The target was the sulfur carrier protein ThiS from Paludibaculum.

Target sequence: MPIKVNGEDRIVPAGLNIRQLLAHLGLDSGRVAVELNREIVRKPDWESTAVESGASLEIVTFVGGGSR

Starting nanobody, numbered sequentially along the chain: QVQLVESGGGSVQAGGSLRLSCAASGQPLSTYPVGWFRQAPGKEREGVAALFDYGSSTYYADSVKGRFTVSLDNAKNTVYLQMNSLKPEDTALYYCAAMRLVRDSSGSLKNENYWGQGTQVTVSA

Backbone model:
Amino acid sequence: MPIKVNGEDRIVPAGLNIRQLLAHLGLDSGRVAVELNREIVRKPDWESTAVESGASLEIVTFVGGGSR
Amino acid sequence: QVQLVESGGGSVQAGGSLRLSCAASGQPLSTYPVGWFRQAPGKEREGVAALFDYGSSTYYADSVKGRFTVSLDNAKNTVYLQMNSLKPEDTALYYCAAMRLVRDSSGSLKNENYWGQGTQVTVSA
Repeated sequence: MPIKVNGEDRIVPAGLNIRQLLAHLGLDSGRVAVELNREIVRKPDWESTAVESGASLEIVTFVGGGSR
Repeated sequence: QVQLVESGGGSVQAGGSLRLSCAASGQPLSTYPVGWFRQAPGKEREGVAALFDYGSSTYYADSVKGRFTVSLDNAKNTVYLQMNSLKPEDTALYYCAAMRLVRDSSGSLKNENYWGQGTQVTVSA
């Protein structure tokens, strides 16, 4: 299933929700923020949010913890 | 670092077969998601097929499902795309890519994608 991640084309398995996609990418779900099609999706909504073909994701990790 | 070289492109008649190769140097392809993409003149690049999970899982676009097969030869560090029952609409420049998401020195996520130069496939009616 073709998508974009952080501006680059990528092929991922079909039928994933956001949590599953992050796991496929090897990311720590506790240390990322996710924007799907220019809309922020908060962690409680990840398992209920399907990633569809042609989706655009921005994924940002936090280093060292707190931010302002 | 990974360098990718595609080969096996050429001209065939409709209904024919070709096998594309994507040979890698540097690191084992078995540890990367590897995808085949194609781009026809005047069209956007599209994903065609991919390997995941050390070559145990696959993806195929609906337009090629049942006709194309992707496989990995770990000993040769090479991914293949077997293309059967070729159609004129399969005419394109075919690329392989090893695609991963890595953390850069600032701690930000970055795409670290390695692309080959492409190999041309032309299918005559």

Nothing here was measured: all structures and outcomes are computed predictions.

## Step 1: CDR2 and CDR3

The starting binder received Y59→P + R100→K + R103→W + G107→S. It had no reliable placement on the target, so the old residues' contacts were unknown. Carrying these mutations, the binder was predicted to attach less firmly. Its placement stayed uncertain, leaving no contacts to explain the decline.

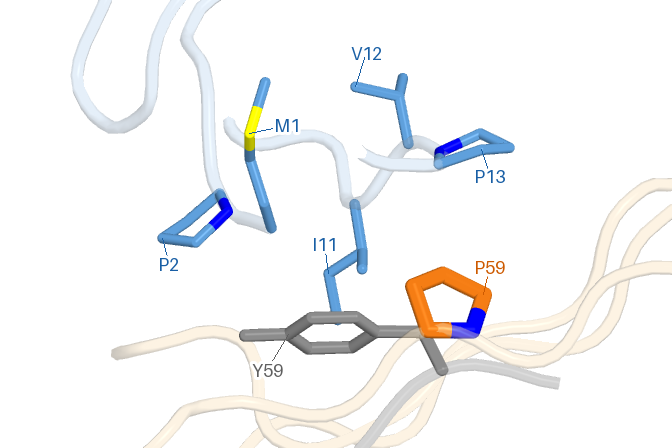
Binder mutation Y59→P, with the old side chain in gray, the new one in orange, and target residues M1, P2, I11, V12 and P13 in blue. These views use one predicted model apiece and draw its polar contacts as dashes; only those that persist from model to model count as bonds in the text.

## Step 2: Positions 59, 103 and 109

Y59→A + R103→S + L109→N replaced three residues of the starting design whose partners were unknown. The combination was expected to lower affinity and was dropped. No dependable binding geometry emerged to show why.

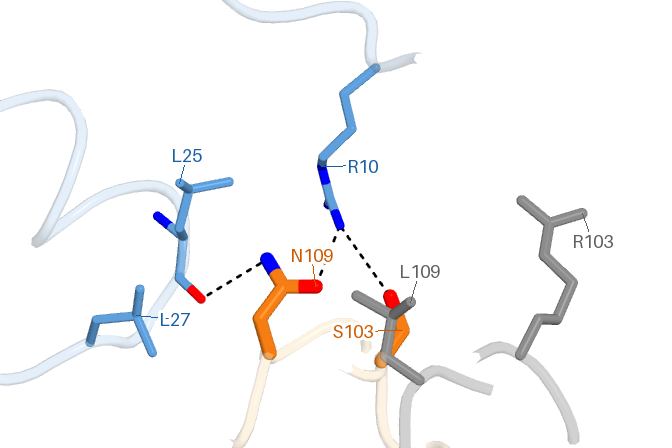
L109→N and R103→S near target R10, L25 and L27, with the earlier binder overlaid on the variant's pose.

## Step 3: Position 52

F52→Y added a hydroxyl to a CDR2 ring with no established contacts. It rendered the binder less potent at binding in the prediction, so phenylalanine stayed. The complex was too uncertain to suggest a cause.

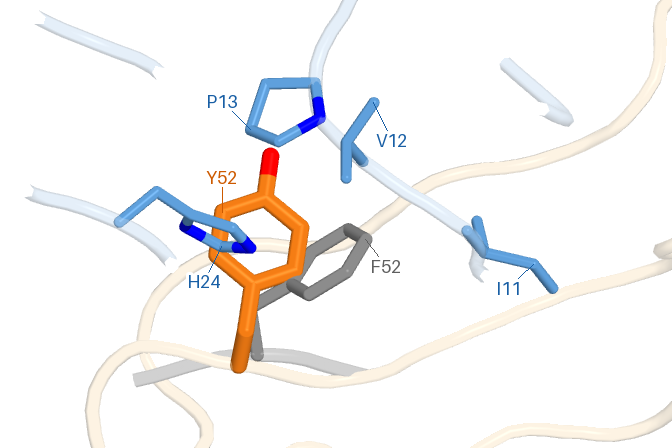
F52→Y beside target I11, V12, P13 and H24.

## Step 4: Position 106

S106→E put a negative charge in CDR3, replacing a serine whose surroundings were unresolved. The variant was predicted to bind about equally well. It still lacked a credible placement, and the starting sequence remained the best design so far.

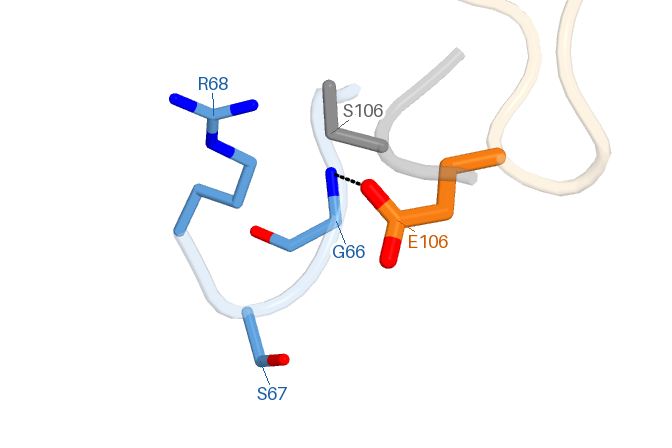
S106→E near target G66, S67 and R68.

## Step 5: Positions 52, 111 and 113

F52→Y + N111→Y + N113→R enlarged three side chains, none with known partners. With these mutations, the binder was expected to hold the target less firmly, and they were discarded. The model again offered no trustworthy contacts, although F52→Y had already been unfavorable alone.

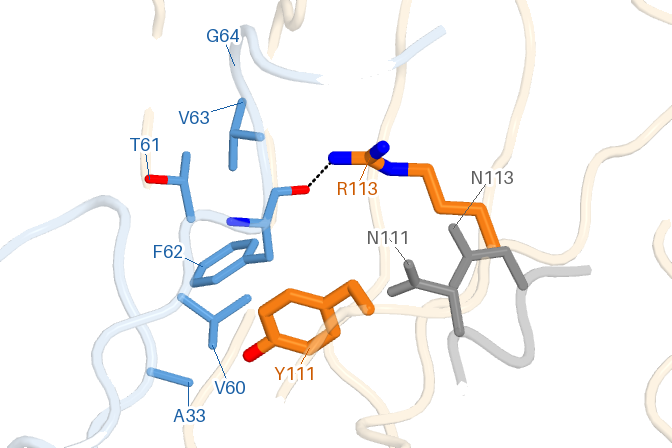
N111→Y and N113→R near target A33 and V60 to G64, with the earlier binder overlaid on the variant's pose.

## Step 6: Bulk in CDR3

R100→W + G107→M + S108→R added bulk to a loop whose position on the target was undetermined. The set lowered predicted affinity and was not kept. With the binding mode unsettled, the reason remained open.

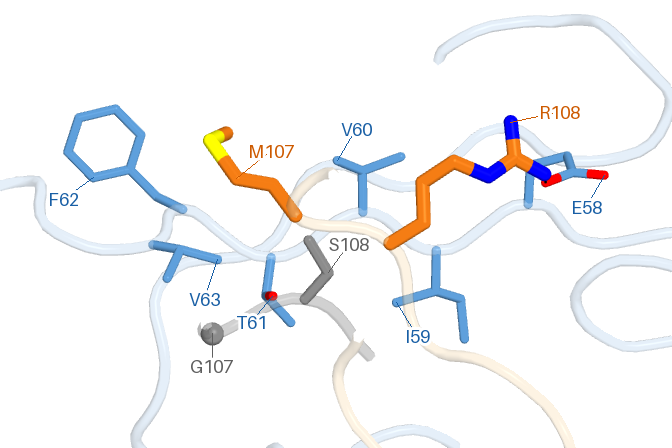
G107→M and S108→R near target E58 to V63, with the earlier binder overlaid on the variant's pose.

## Step 7: Position 33

P33→E exchanged a CDR1 proline with no assignable contacts for glutamate. It rendered the binder more potent in modelled binding, and this became the best design so far.

The complex now had a credible geometry, in which binder E33 formed a salt bridge with target R10 and both hydrogen-bonded to and rested against target H24. A carboxylate suits neighboring arginine and histidine side chains, whereas proline offers them no charge or side-chain hydrogen bond. This polar anchor probably helped settle the binder in place.

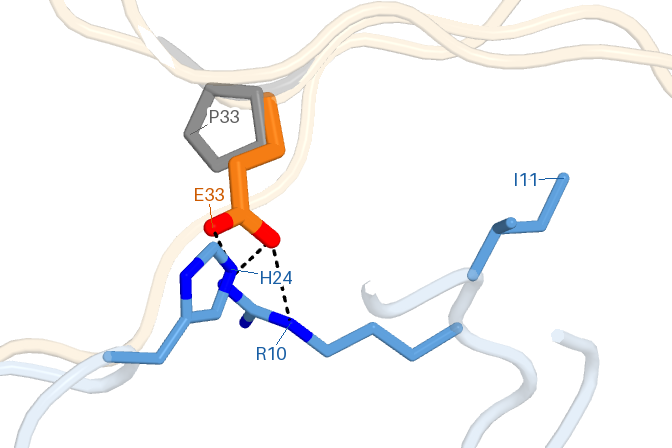
P33→E beside target R10, I11 and H24.

## Step 8: Positions 101, 107 and 111

The E33 design next received L101→V + G107→Y + N111→H. Binder L101 had lain against target V5 and L25, and the G107 backbone had hydrogen-bonded to target T61. Binder N111 had bonded to the backbone of target V5 and touched E8.

The variant was predicted to bind far worse and was dropped. It no longer docked convincingly. Valine's shorter reach, the loss of glycine's flexibility or histidine's different hydrogen-bonding geometry could each have contributed.

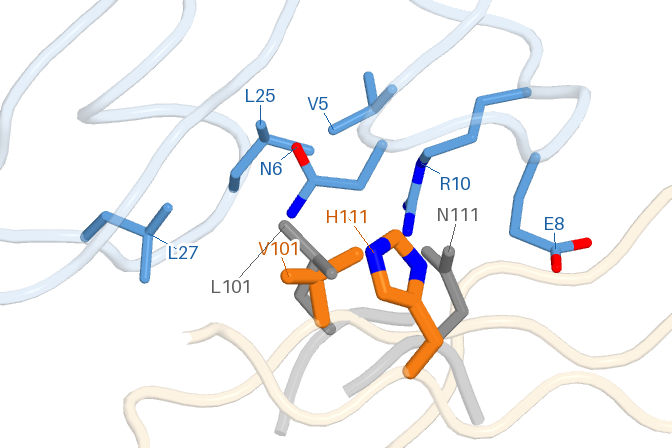
N111→H and L101→V among target V5, N6, E8, R10, L25 and L27.

## Step 9: Positions 50, 52, 101 and 103

A50→Q + F52→W + L101→D + R103→M altered two loops. Binder A50 had touched target I11, while F52 had covered I11, V12, P13 and H24. Binder L101 had met target V5 and L25, and R103 had only grazed L27, G30, V32 and T61.

So mutated, the binder was predicted to attach far less firmly, and the E33 design stood. The variant's placement became unreliable. Putting aspartate against hydrophobic residues was plausibly costly, as was crowding target I11 with larger side chains.

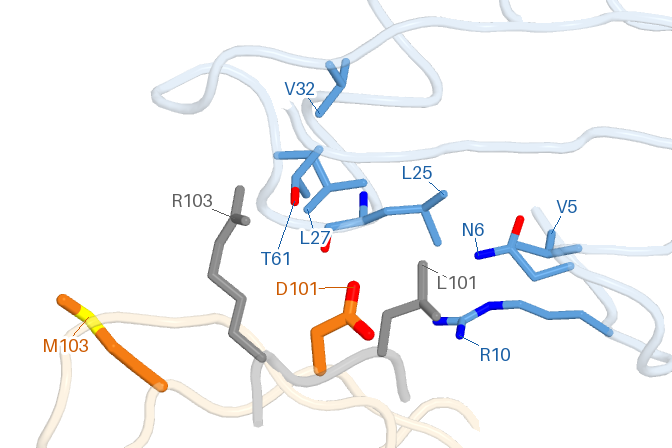
L101→D and R103→M near target V5, L25, L27, V32 and T61, with the variant overlaid on the earlier design's pose.

## Step 10: Position 109

L109→W enlarged a leucine that had nestled against target L27, I59 and T61. The mutation was expected to leave affinity essentially intact and was not adopted. Tryptophan kept the L27 contact and gained a backbone hydrogen bond to target N6, but lost I59 and T61. The gain and losses may have cancelled.

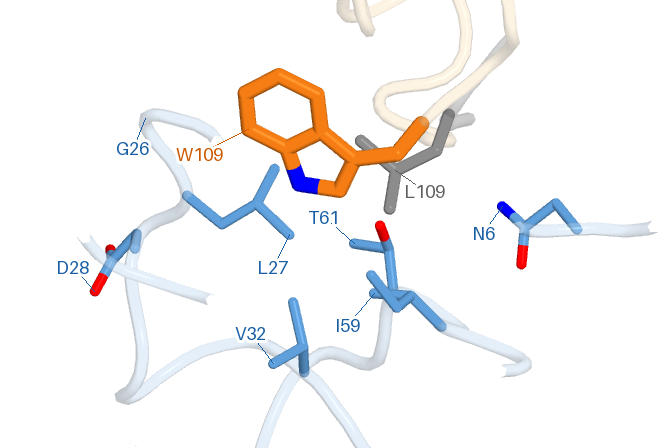
L109→W near target N6, L27, V32, I59 and T61.

## Step 11: Positions 56, 99 and 109

S56→T + M99→T + L109→I introduced three beta-branched residues. Binder S56 had made no lasting contact, M99 had leaned on target R10, and L109 had touched target L27, I59 and T61. Together they rendered the binder far more potent in predicted binding, giving a new best design so far.

T56 still had no regular partner, T99 stayed against target R10, and I109 met target L27, I59 and V60. Elsewhere, binder R103 gained a hydrogen bond to target T61, and binder N111 gained one to target R10. Branching near the backbone restricts motion and may have steadied CDR3, though no single mutation could be credited.

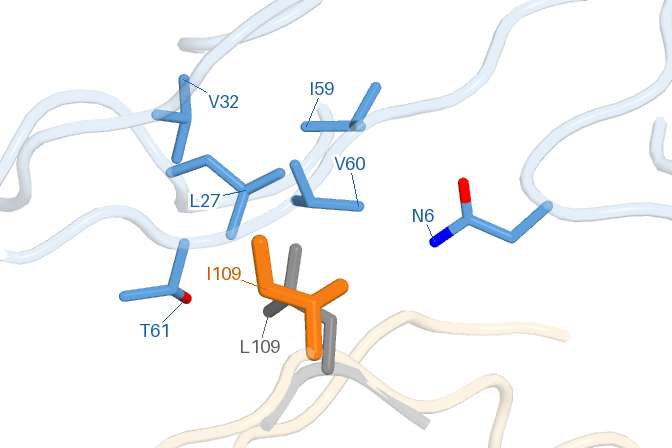
L109→I among target N6, L27, V32, I59, V60 and T61.

## Step 12: CDR1 and CDR3

That design then received E33→V + T99→Y + I109→S + N111→I. Binder E33, T99 and N111 had all engaged target R10, with E33 also bonding to H24 and N111 to the backbone of V5 and N6. Binder I109 had sat against target L27, I59 and V60.

The variant bound far worse in the prediction and was discarded. No clear binding mode survived. Likely causes included stripping R10 of polar partners, crowding it with tyrosine and losing hydrophobic packing at binder position 109.

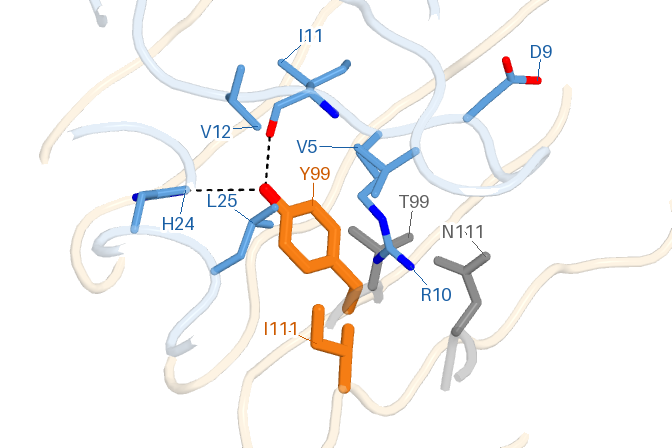
T99→Y and N111→I near target V5, D9, R10, H24 and L25.

## Step 13: Positions 28, 103, 106 and 108

The next set was P28→T + R103→Y + S106→E + S108→R. Binder P28 and S106 had lacked consistent contacts, R103 had hydrogen-bonded to target T61, and S108 had brushed the same residue. Carrying these mutations, the binder was predicted to attach more firmly and became the best design so far.

Y103 lay against target L27 and T61 and hydrogen-bonded to the backbone of target D28, while binder L101 also reached L27. E106 only skimmed target S67 and R68, R108 lightly met target T61 and S67, and T28 remained unengaged. Tyrosine's ring and hydroxyl suit a nonpolar patch beside exposed backbone, making it a plausible contributor, but it was not tested alone.

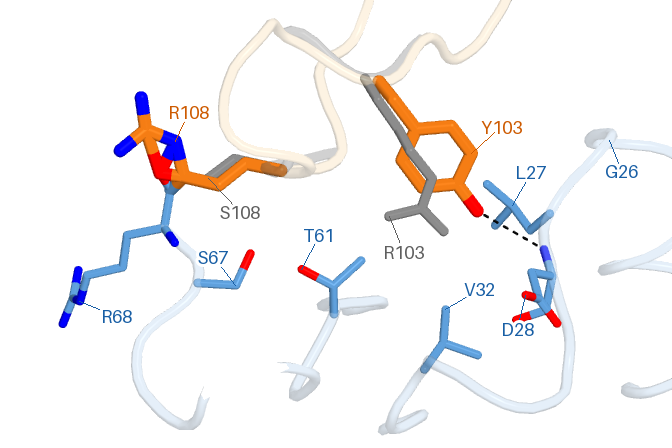
R103→Y and S108→R near target L27, D28, T61, S67 and R68.

## Step 14: Positions 59, 108 and 109

Y59→F + R108→D + I109→M followed. Binder Y59 had rested on target M1, P2 and I11, R108 had grazed target T61 and S67, and I109 had fitted against target L27, I59, V60 and T61.

The mutations were expected to lower affinity sharply and were not kept. The binder could no longer be placed with confidence, so the effects of the missing hydroxyl, reversed charge and more flexible methionine could not be separated.

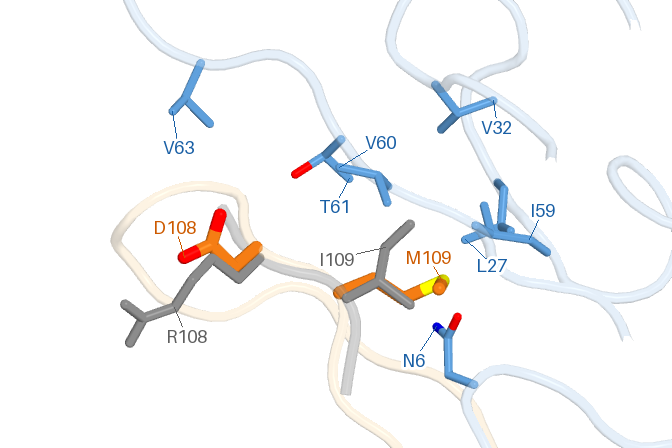
I109→M and R108→D near target L27, I59, V60, T61 and V63.

## Step 15: Positions 33, 99 and 109

E33→P + T99→Q + I109→L restored two starting residues and lengthened a third. Binder E33 had held target R10 and H24, T99 had touched R10, and I109 had covered target L27 and I59 to T61. The set rendered the binder far less potent in computed binding and was dropped.

P33 made no stable contact, and L109 lost target V60. Q99 kept target R10 and added a hydrogen bond to the backbone of target D9. Binder Y103 let go of target L27 and D28, and binder N111 lost its bond to R10. Given step 7, removing the glutamate probably explained part of the decline.

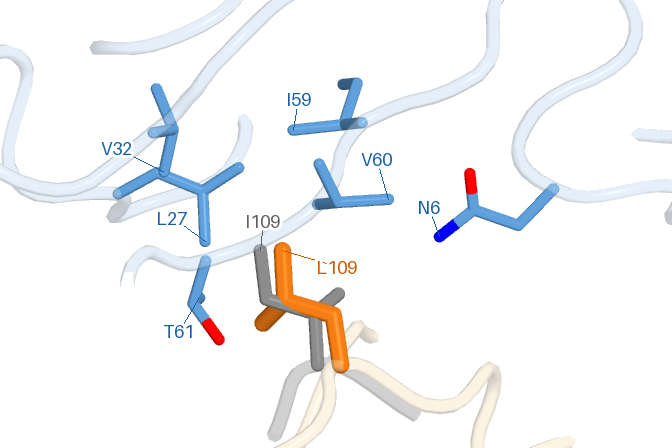
I109→L among target N6, L27, V32, I59, V60 and T61.

## Step 16: Positions 52, 59, 103 and 109

F52→R + Y59→I + Y103→M + I109→L replaced three aromatic residues and an isoleucine. Binder F52 and Y59 had flanked target I11, while Y103 and I109 had shared target L27 and T61.

The variant was predicted to bind far worse and was set aside. Its orientation on the target was uncertain. Losing broad ring surfaces and bringing a charge to a largely nonpolar patch were reasonable explanations.

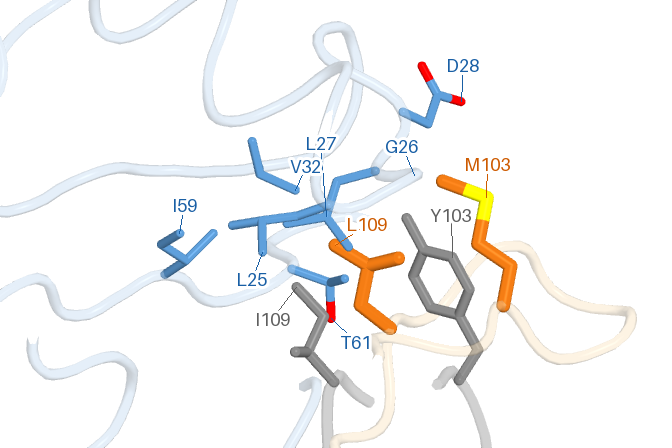
Y103→M and I109→L near target L27, D28, I59 and T61, with the variant overlaid on the earlier design's pose.

## Step 17: Position 59

Y59→R changed only the tyrosine lying against target M1, P2 and I11. Carrying it, the binder was expected to attach far less firmly, so tyrosine stayed. The model lost its well-defined docking, suggesting that a flexible, charged side chain could not replace the ring on this hydrophobic surface.

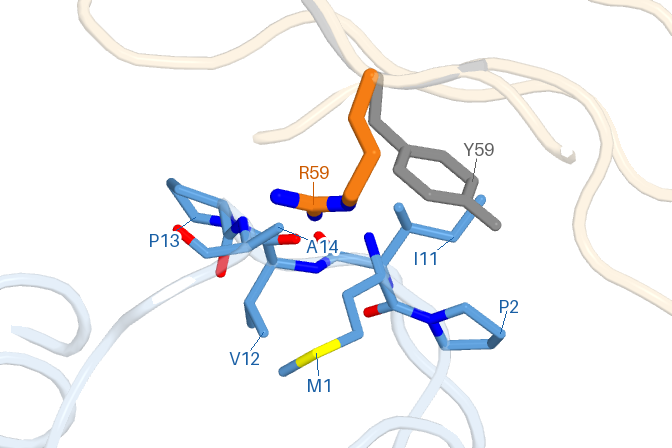
Y59→R near target M1, P2 and I11 to A14, with the variant overlaid on the earlier design's pose.

## The resulting design

The best design overall came from step 13 and carried P28→T + P33→E + S56→T + M99→T + R103→Y + S106→E + S108→R + L109→I. It was predicted to bind far better than the start, although its interface was modelled with only moderate confidence.

Final sequence: QVQLVESGGGSVQAGGSLRLSCAASGQTLSTYEVGWFRQAPGKEREGVAALFDYGTSTYYADSVKGRFTVSLDNAKNTVYLQMNSLKPEDTALYYCAATRLVYDSEGRIKNENYWGQGTQVTVSA

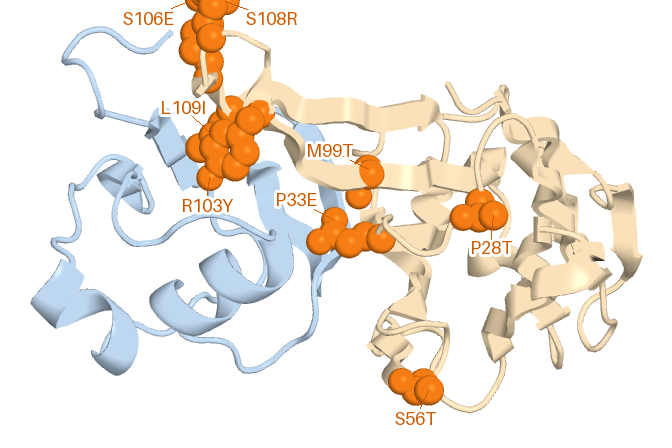
The whole final complex, with the target in pale blue, the binder in pale orange and side chains that differ from the start as orange spheres.

## What this target wants

The predictions favored a polar cluster around target R10. Glutamate at binder position 33 had the clearest support, being the only mutation that helped on its own. Compact T99 and hydrogen-bonding N111 completed the cluster. Nearby, binder R45 formed a salt bridge with target D9, N113 bonded to target E8, and F37 lay across target D9 to I11.

They also favored covering two largely hydrophobic patches. Around target I11, this meant a small residue at binder position 50, phenylalanine at 52 and tyrosine at 59. Around target L25, L27 and I59 to T61, it meant leucine at binder position 101, tyrosine at 103 and isoleucine at 109, with G107 supplying a backbone hydrogen bond.

The clearest changes to avoid were arginine at binder position 59 and, at least in the starting design, tyrosine at 52. Tryptophan at 109 brought no predicted gain. The predictions also disfavored removing the polar partners of target R10, placing charge at binder positions 52 or 101, and replacing G107, though those lessons rested on combined mutations.